Researcher: The target is an ABM domain-containing protein from Pleurotus.

Target sequence: MTVTEFAKFKVLPPFTCSSPEILEFLADVGKKQHAFSGYPLRFYQDVKSPDAVYLVSGWDTVEDHGKWSATDASRKVIERCMLEKLVAIEGLAHLEVEFPSLPGEWKGIAHVVVEKEGNPVADVNVEESFKNATHQIYVARDQTSPCGEVFQLAVLKDDVTGLEGKWDGVANFLAVN

Starting binder sequence: MKKEELKEFEEEFREIIERNKGITNPYEFFNVYIRVYNLFASIEYDEDDRELIKSLAKYIISKLSKIWKESK

The predicted pose of the binder on its target:
């Protein structure tokens, strides 16, 4: 069973998501990680926090992601990112969702943590949130969460506009190539 | 960068690496990786310190790549 990587970057001042340095970094990691993992990377910009960027991709296993981090290619990308102060890493999850099952050309995502260590921590009315939008919902454990988080992930065919409420993040596809 | 700030960073980094020597569990590895990455990202430095910071980044990445070993 593959896993779905779901990571959150925060673009650091003075950069923005449209800065050439940021777009080049995202494109570079997208190319190099894809070549290693065999899975494409997709990026999304948060609607409410325009300096937040999500990365969604796949791995055959979490162990393979660990092997990637030891490669020369990954070290060079991360070294540049660290030196230029491009982003902070606000989150990294490995969701128990088959990455190929996600609609690859869809434009919107939303997520919320619904459980921690078996205890409900949020309740989102998905039907009301997306009743007029084509979407798919996934509920998945994060294999690498230190506090046993369970995510609810919504993938939407079209850009998400005007969504309110209790989602931890709502984001639209960011073209980097 | 002030000497005191650099010393504090080096001490914290060293403690993180020592505490996590020999990790074979990739799930724990990523938590350490992110913590160290963000610790480094929090350092503010003057342009005069750029070459020092560049050397430190290479050192950190080299150490991070070695704290995790494949399970056998």

Modeller: All structures and binding effects here are computed predictions, not measurements.

Researcher: How would the binder mutations F30L+Y37H change the interaction with the target?

Modeller: They are predicted to weaken it. F30 lies against target V62, H65, G66, L92 and H94, whereas leucine reaches only H65. Histidine keeps Y37's hydrogen bond to the target's V87 backbone and gains C81, but loses I78, M82 and A88. Reduced nonpolar coverage may be the cost, so the starting design remains the baseline.

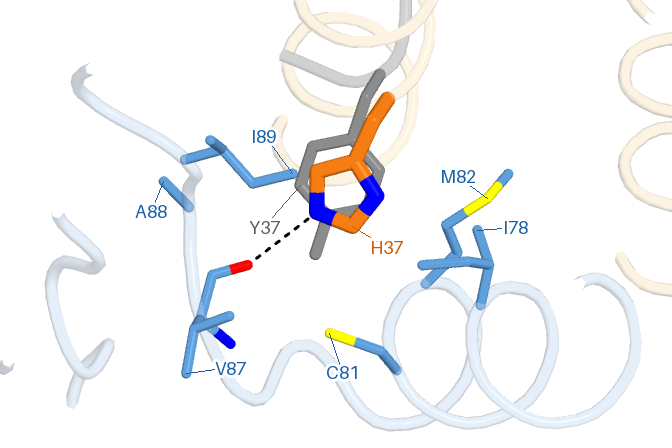
Y37H beside target I78, M82 and V87, with the old side chain gray, the new one orange and target residues blue. These views use one predicted model apiece and draw its polar contacts as dashes; the text goes by what most predictions agree on, which may be fewer bonds.

Researcher: Is K58S+I61F expected to be affinity-enhancing or affinity-reducing?

Modeller: Expected to be enhancing, and both carry into the new baseline. In the binder's third helix, S58 hydrogen-bonds to target E79, which lysine merely rested against. F61 trades isoleucine's contacts with target R75 and E79 for I78, keeping M82. The ring plausibly suits that greasy patch, though either mutation could be responsible.

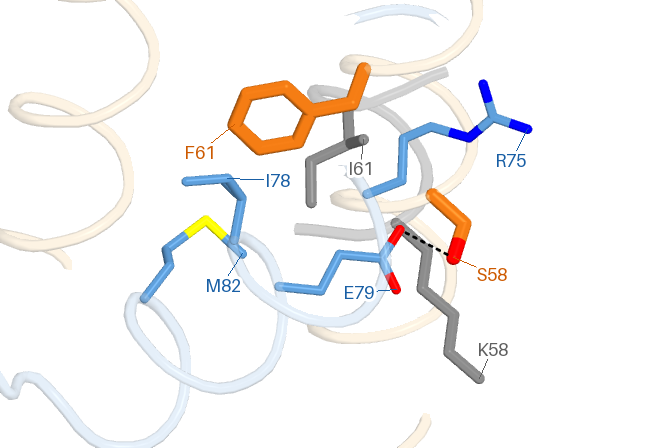
I61F and K58S with target R75, I78, E79 and M82.

Researcher: Will F30L+Y37F let the binder engage the target more strongly?

Modeller: No, much less strongly in the prediction, so the baseline stays. L30 gives up target V62, L92 and H94. F37 still covers the hydrophobic patch around target I78, M82 and I89, but has no hydroxyl to bond with the V87 backbone. Both losses in the binder's second helix may matter.

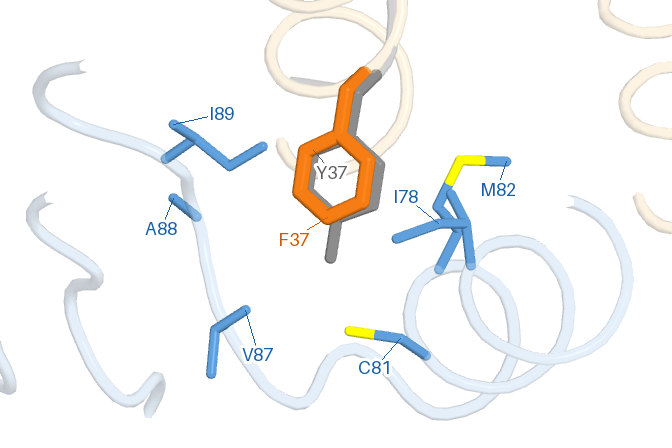
Y37F with target I78, M82, V87 and I89.

Researcher: Can you tell me whether A57R+F61T damages the interface?

Modeller: Yes, predicted binding suffers badly. R57 keeps alanine's contact with target M82 and adds E79. T61 hydrogen-bonds to that glutamate but abandons I78 and M82, while binder S58 loses its own bond to E79. The new polar contacts apparently cannot replace what is lost.

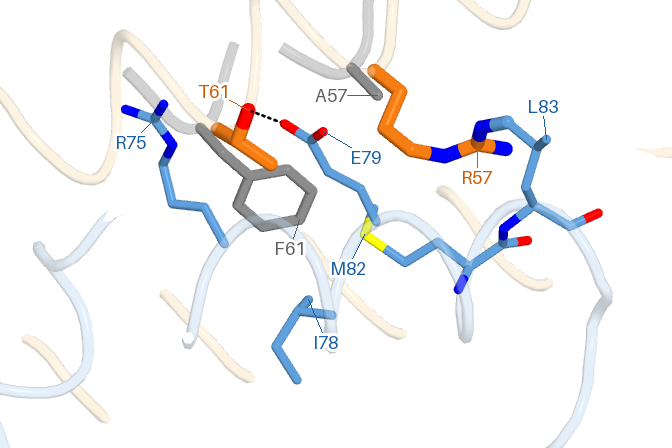
A57R and F61T near target I78, E79 and M82.

Researcher: Is Y37L+E44Y+F61M+S62D harmful or helpful?

Modeller: Harmful, according to the model. L37 retains target I78 and M82 but loses A88, I89 and the V87 hydrogen bond. Loop residue 44 only grazes target K85 either way. M61 adds contact with target R75 and E79, and D62 forms a salt bridge with R75. Those gains may not cover the loss of tyrosine's reach.

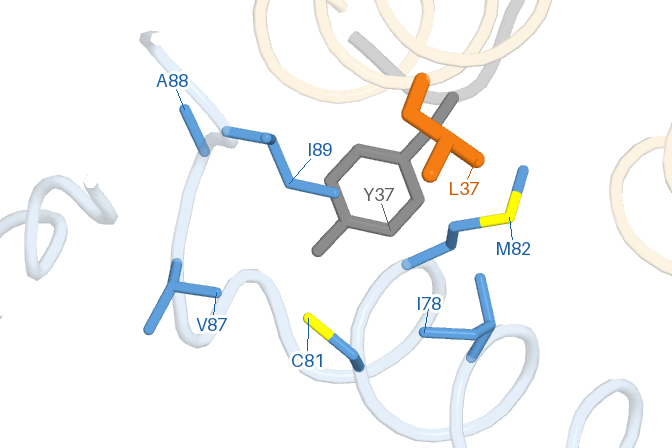
Y37L with target I78, M82, V87 and I89.

Researcher: How would E44F+R50N change the interaction?

Modeller: It should strengthen it, by the prediction, and this candidate becomes the baseline. F44 skims target K85 just as glutamate does. N50 gives up arginine's salt bridge with target E84 and settles against L83. Farther off, binder N31 gains a hydrogen bond to the target's T144 backbone. The local contacts don't readily explain the gain, but that salt bridge looks dispensable.

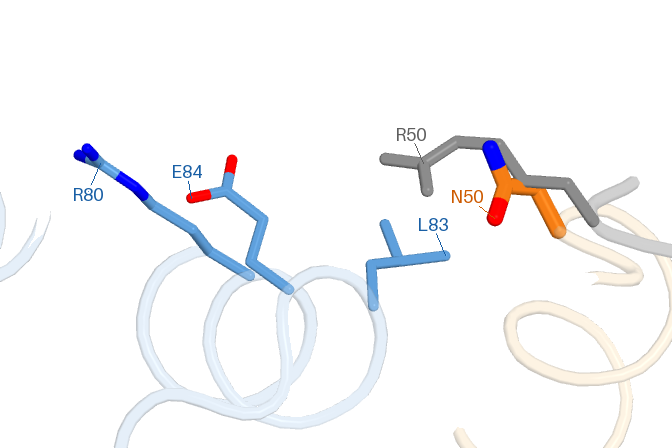
R50N near target R80, L83 and E84.

Researcher: Is F30H+N50M+I53Q+F61E expected to enhance or reduce affinity?

Modeller: Expected to reduce it sharply, and no reliable bound arrangement emerges. In the baseline, F30 meets target L92 and its neighbours, N50 touches L83, I53 touches M82 and L83, and F61 lies on R75 and I78. Making positions 30, 53 and 61 polar plausibly undermines hydrophobic packing, but the new contacts are unknown.

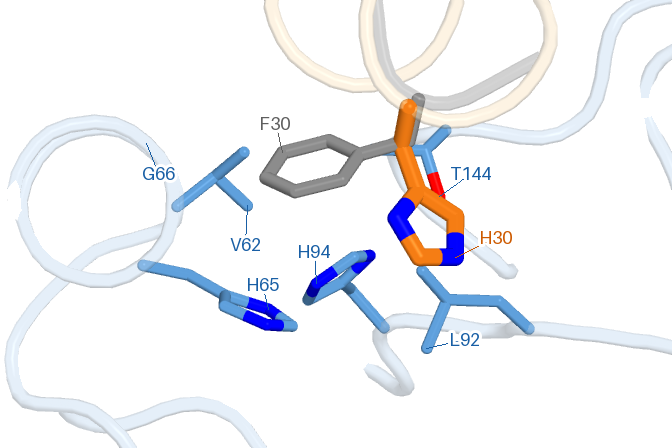
F30H overlaid on the baseline's pose, with target V62, H65, L92 and H94.

Researcher: Will I53F+W68L make the binder engage more strongly?

Modeller: No, predicted engagement is far weaker, with no trustworthy placement of the binder. Phenylalanine might crowd the spot where I53 meets target M82 and L83. Leucine might also fail to replace W68, a loop residue resting on target E63 and G66. This candidate cannot separate those possibilities.

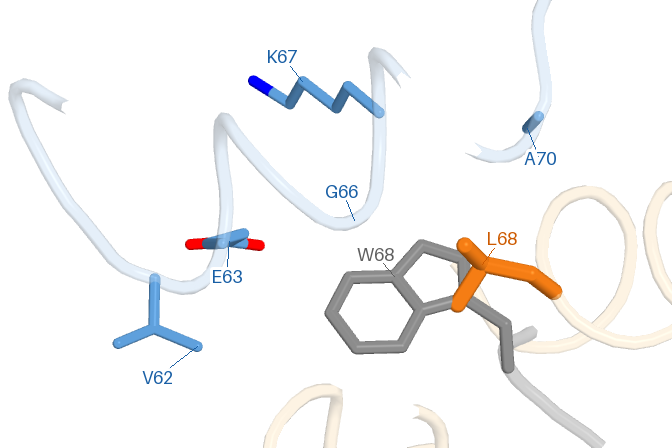
W68L near target E63, G66 and K67.

Researcher: Does R19E+F44P+K54L+F61M damage the interface?

Modeller: Yes, modelled binding suffers greatly. Position 19, in the binder's first helix, has no lasting target contact either way. P44 loses the faint touch on target K85, and L54 hardly reaches L83, where lysine rests. M61 adds target E79 and M82 but drops F61's backbone hydrogen bond to R75. The binder's bonds around target K85 also rearrange, perhaps because proline constrains the loop.

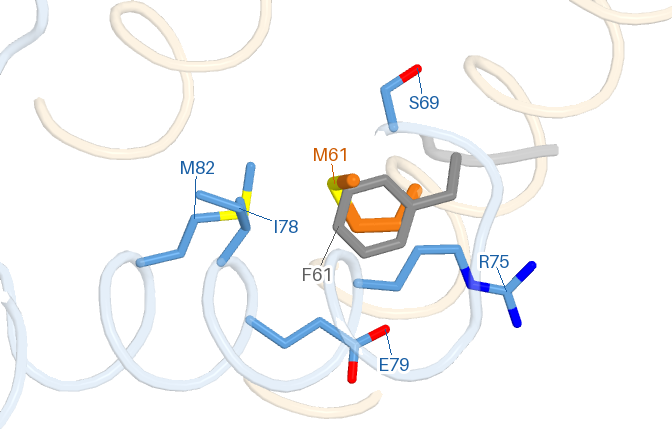
F61M with target R75, I78, E79 and M82.

Researcher: Is I34L+F40Y+F44I+F61H harmful or helpful?

Modeller: Very harmful, the prediction suggests. L34 keeps target I89 but loses L92. Y40 preserves the contact with target M82, which I44 now also reaches. H61 leaves target I78 and hydrogen-bonds to the S69 and T71 backbones, while binder Y37 loses its bond to V87. Disturbing the central contacts may outweigh the new bonds.

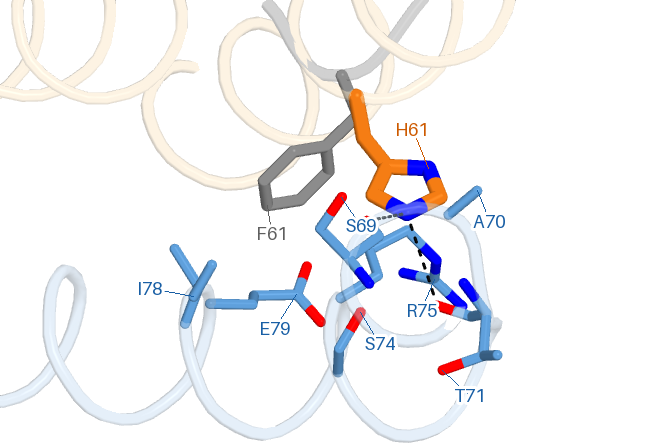
F61H with target S69, T71, R75 and I78.

Researcher: How would Y27N+F44Q change the interaction?

Modeller: The model has it weakening considerably. N27 keeps tyrosine's contact with target T144 but loses V62, and Q44 drifts from K85. Binder E47 also loses its backbone bond to target K85, although A41 and I43 gain such bonds. A shifted loop may contribute, but these modest changes don't fully explain so large a drop.

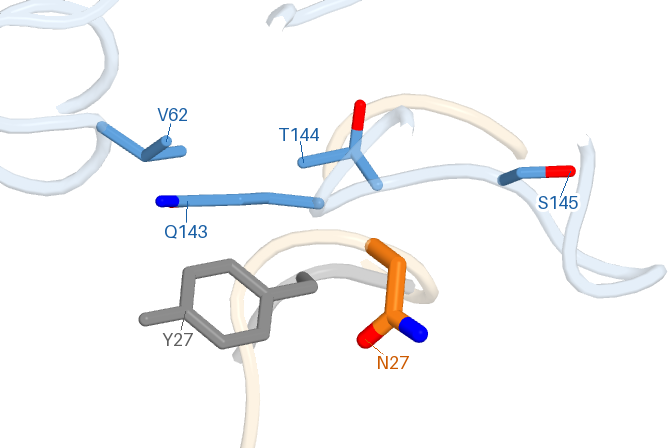
Y27N near target V62, Q143 and T144.

Researcher: Is Y37E+E47D+N50S+I53V expected to be affinity-enhancing or affinity-reducing?

Modeller: Expected to be strongly reducing, and the model cannot settle on a complex. Glutamate would put a charge where Y37 covers target I78, C81, M82, A88 and I89, which is probably costly. The other mutations shorten side chains beside target M82, L83 and K85, and could share the blame.

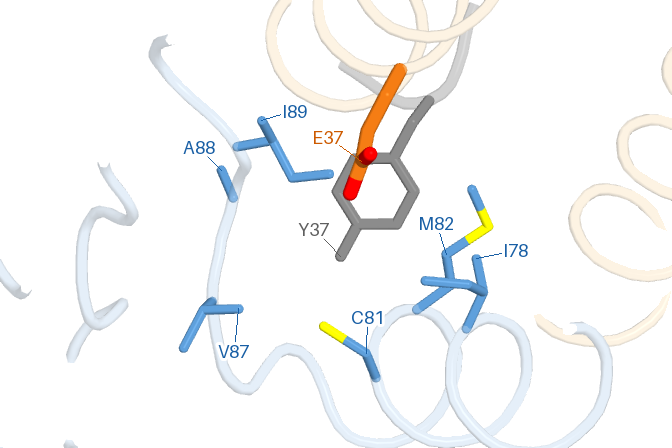
Y37E with target I78, M82, V87 and I89.

Researcher: Will F29M+I34Q+F44I+F61I give stronger engagement?

Modeller: No, far weaker in the prediction, again without a dependable binding position. F29 and F44 only brush target S69 and K85, respectively. More suspect are the polar glutamine where I34 meets target I89 and L92, and the loss of F61's ring beside R75 and I78, though neither is tested alone.

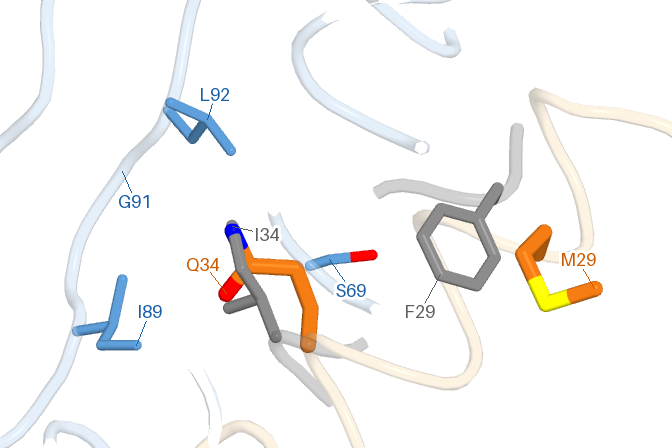
I34Q and F29M overlaid on the baseline's pose, with target S69, I89 and L92.

Researcher: Would you say F29Y+Y37F+F40L+E47T damages the interface?

Modeller: Yes, predicted binding suffers, and the baseline stands. Y29 gains a hydrogen bond to target S69, L40 still touches M82, and T47 preserves the backbone bond to K85. F37 retains most of tyrosine's packing but loses target C81 and the V87 hydrogen bond, making the missing hydroxyl a reasonable suspect.

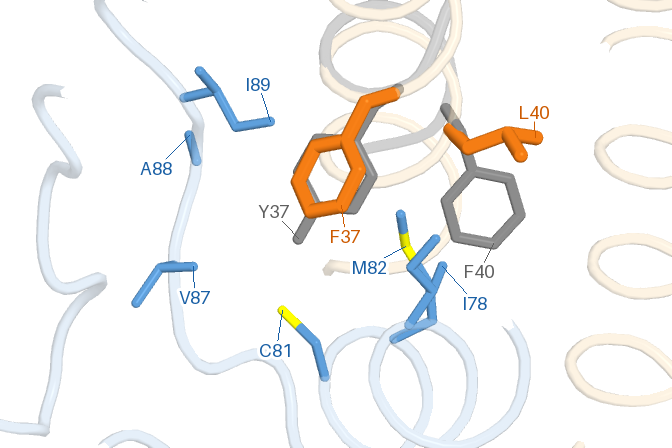
Y37F and F40L with target C81, M82, V87 and I89.

Researcher: Is Y27S+F30L+A41V+W68T harmful or helpful?

Modeller: Helpful, going by the prediction, so all four carry forward. S27 loses target V62 but keeps T144 and hydrogen-bonds to the Q143 backbone. L30 holds only target H65 and G66. V41 lightly touches target L12 and V87, where alanine has no stable contact, and T68 leaves E63 and G66. Meanwhile, binder P26 gains target V62 and E63, and Y33 gains S69. Smaller side chains may let the second helix seat differently. F30L is evidently tolerable here, whereas the earlier candidates carrying it also replace Y37.

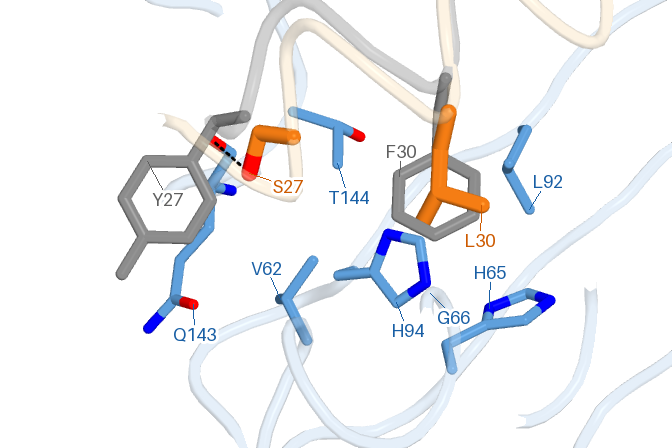
F30L and Y27S with target V62, H65, G66, Q143 and T144.

Researcher: Which design is best overall?

Modeller: That last candidate, Y27S+F30L+A41V+E44F+R50N+K58S+I61F+W68T relative to the start. It has a confidently modelled interface and is predicted to bind far better than the starting design.

Final binder sequence: MKKEELKEFEEEFREIIERNKGITNPSEFLNVYIRVYNLFVSIFYDEDDNELIKSLASYIFSKLSKITKESK

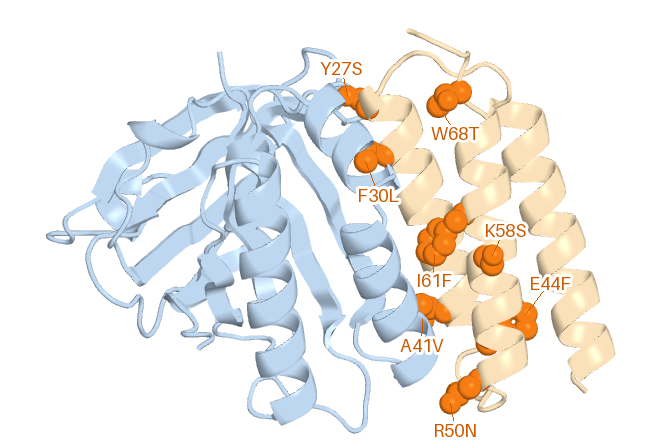
The final complex, with the target pale blue, the binder pale orange and side chains that differ from the start as orange spheres.

Researcher: What does this target want from a binder?

Modeller: The predictions favor a hydrophobic core supported by hydrogen bonds to the target's backbone. Binder Y37 does both jobs, covering the patch around target I78, M82 and I89 while bonding to V87. Around it, they favor isoleucine at 34 against target I89 and L92, phenylalanine at 40 on M82, isoleucine at 53 on M82 and L83, and phenylalanine at 61 beside R75 and I78.

At the edges, small polar binder residues fit well: S27, N31 and N38 bond to the backbones of target Q143, T144 and I89, respectively. Large aromatics at binder positions 27, 30 and 68 can be given up in the right combination.

The predictions argue against replacing Y37 or F61, putting polar or charged side chains into the core, and trading packing for extra salt bridges or hydrogen bonds. Because every candidate combines mutations, these preferences for individual positions remain inferences.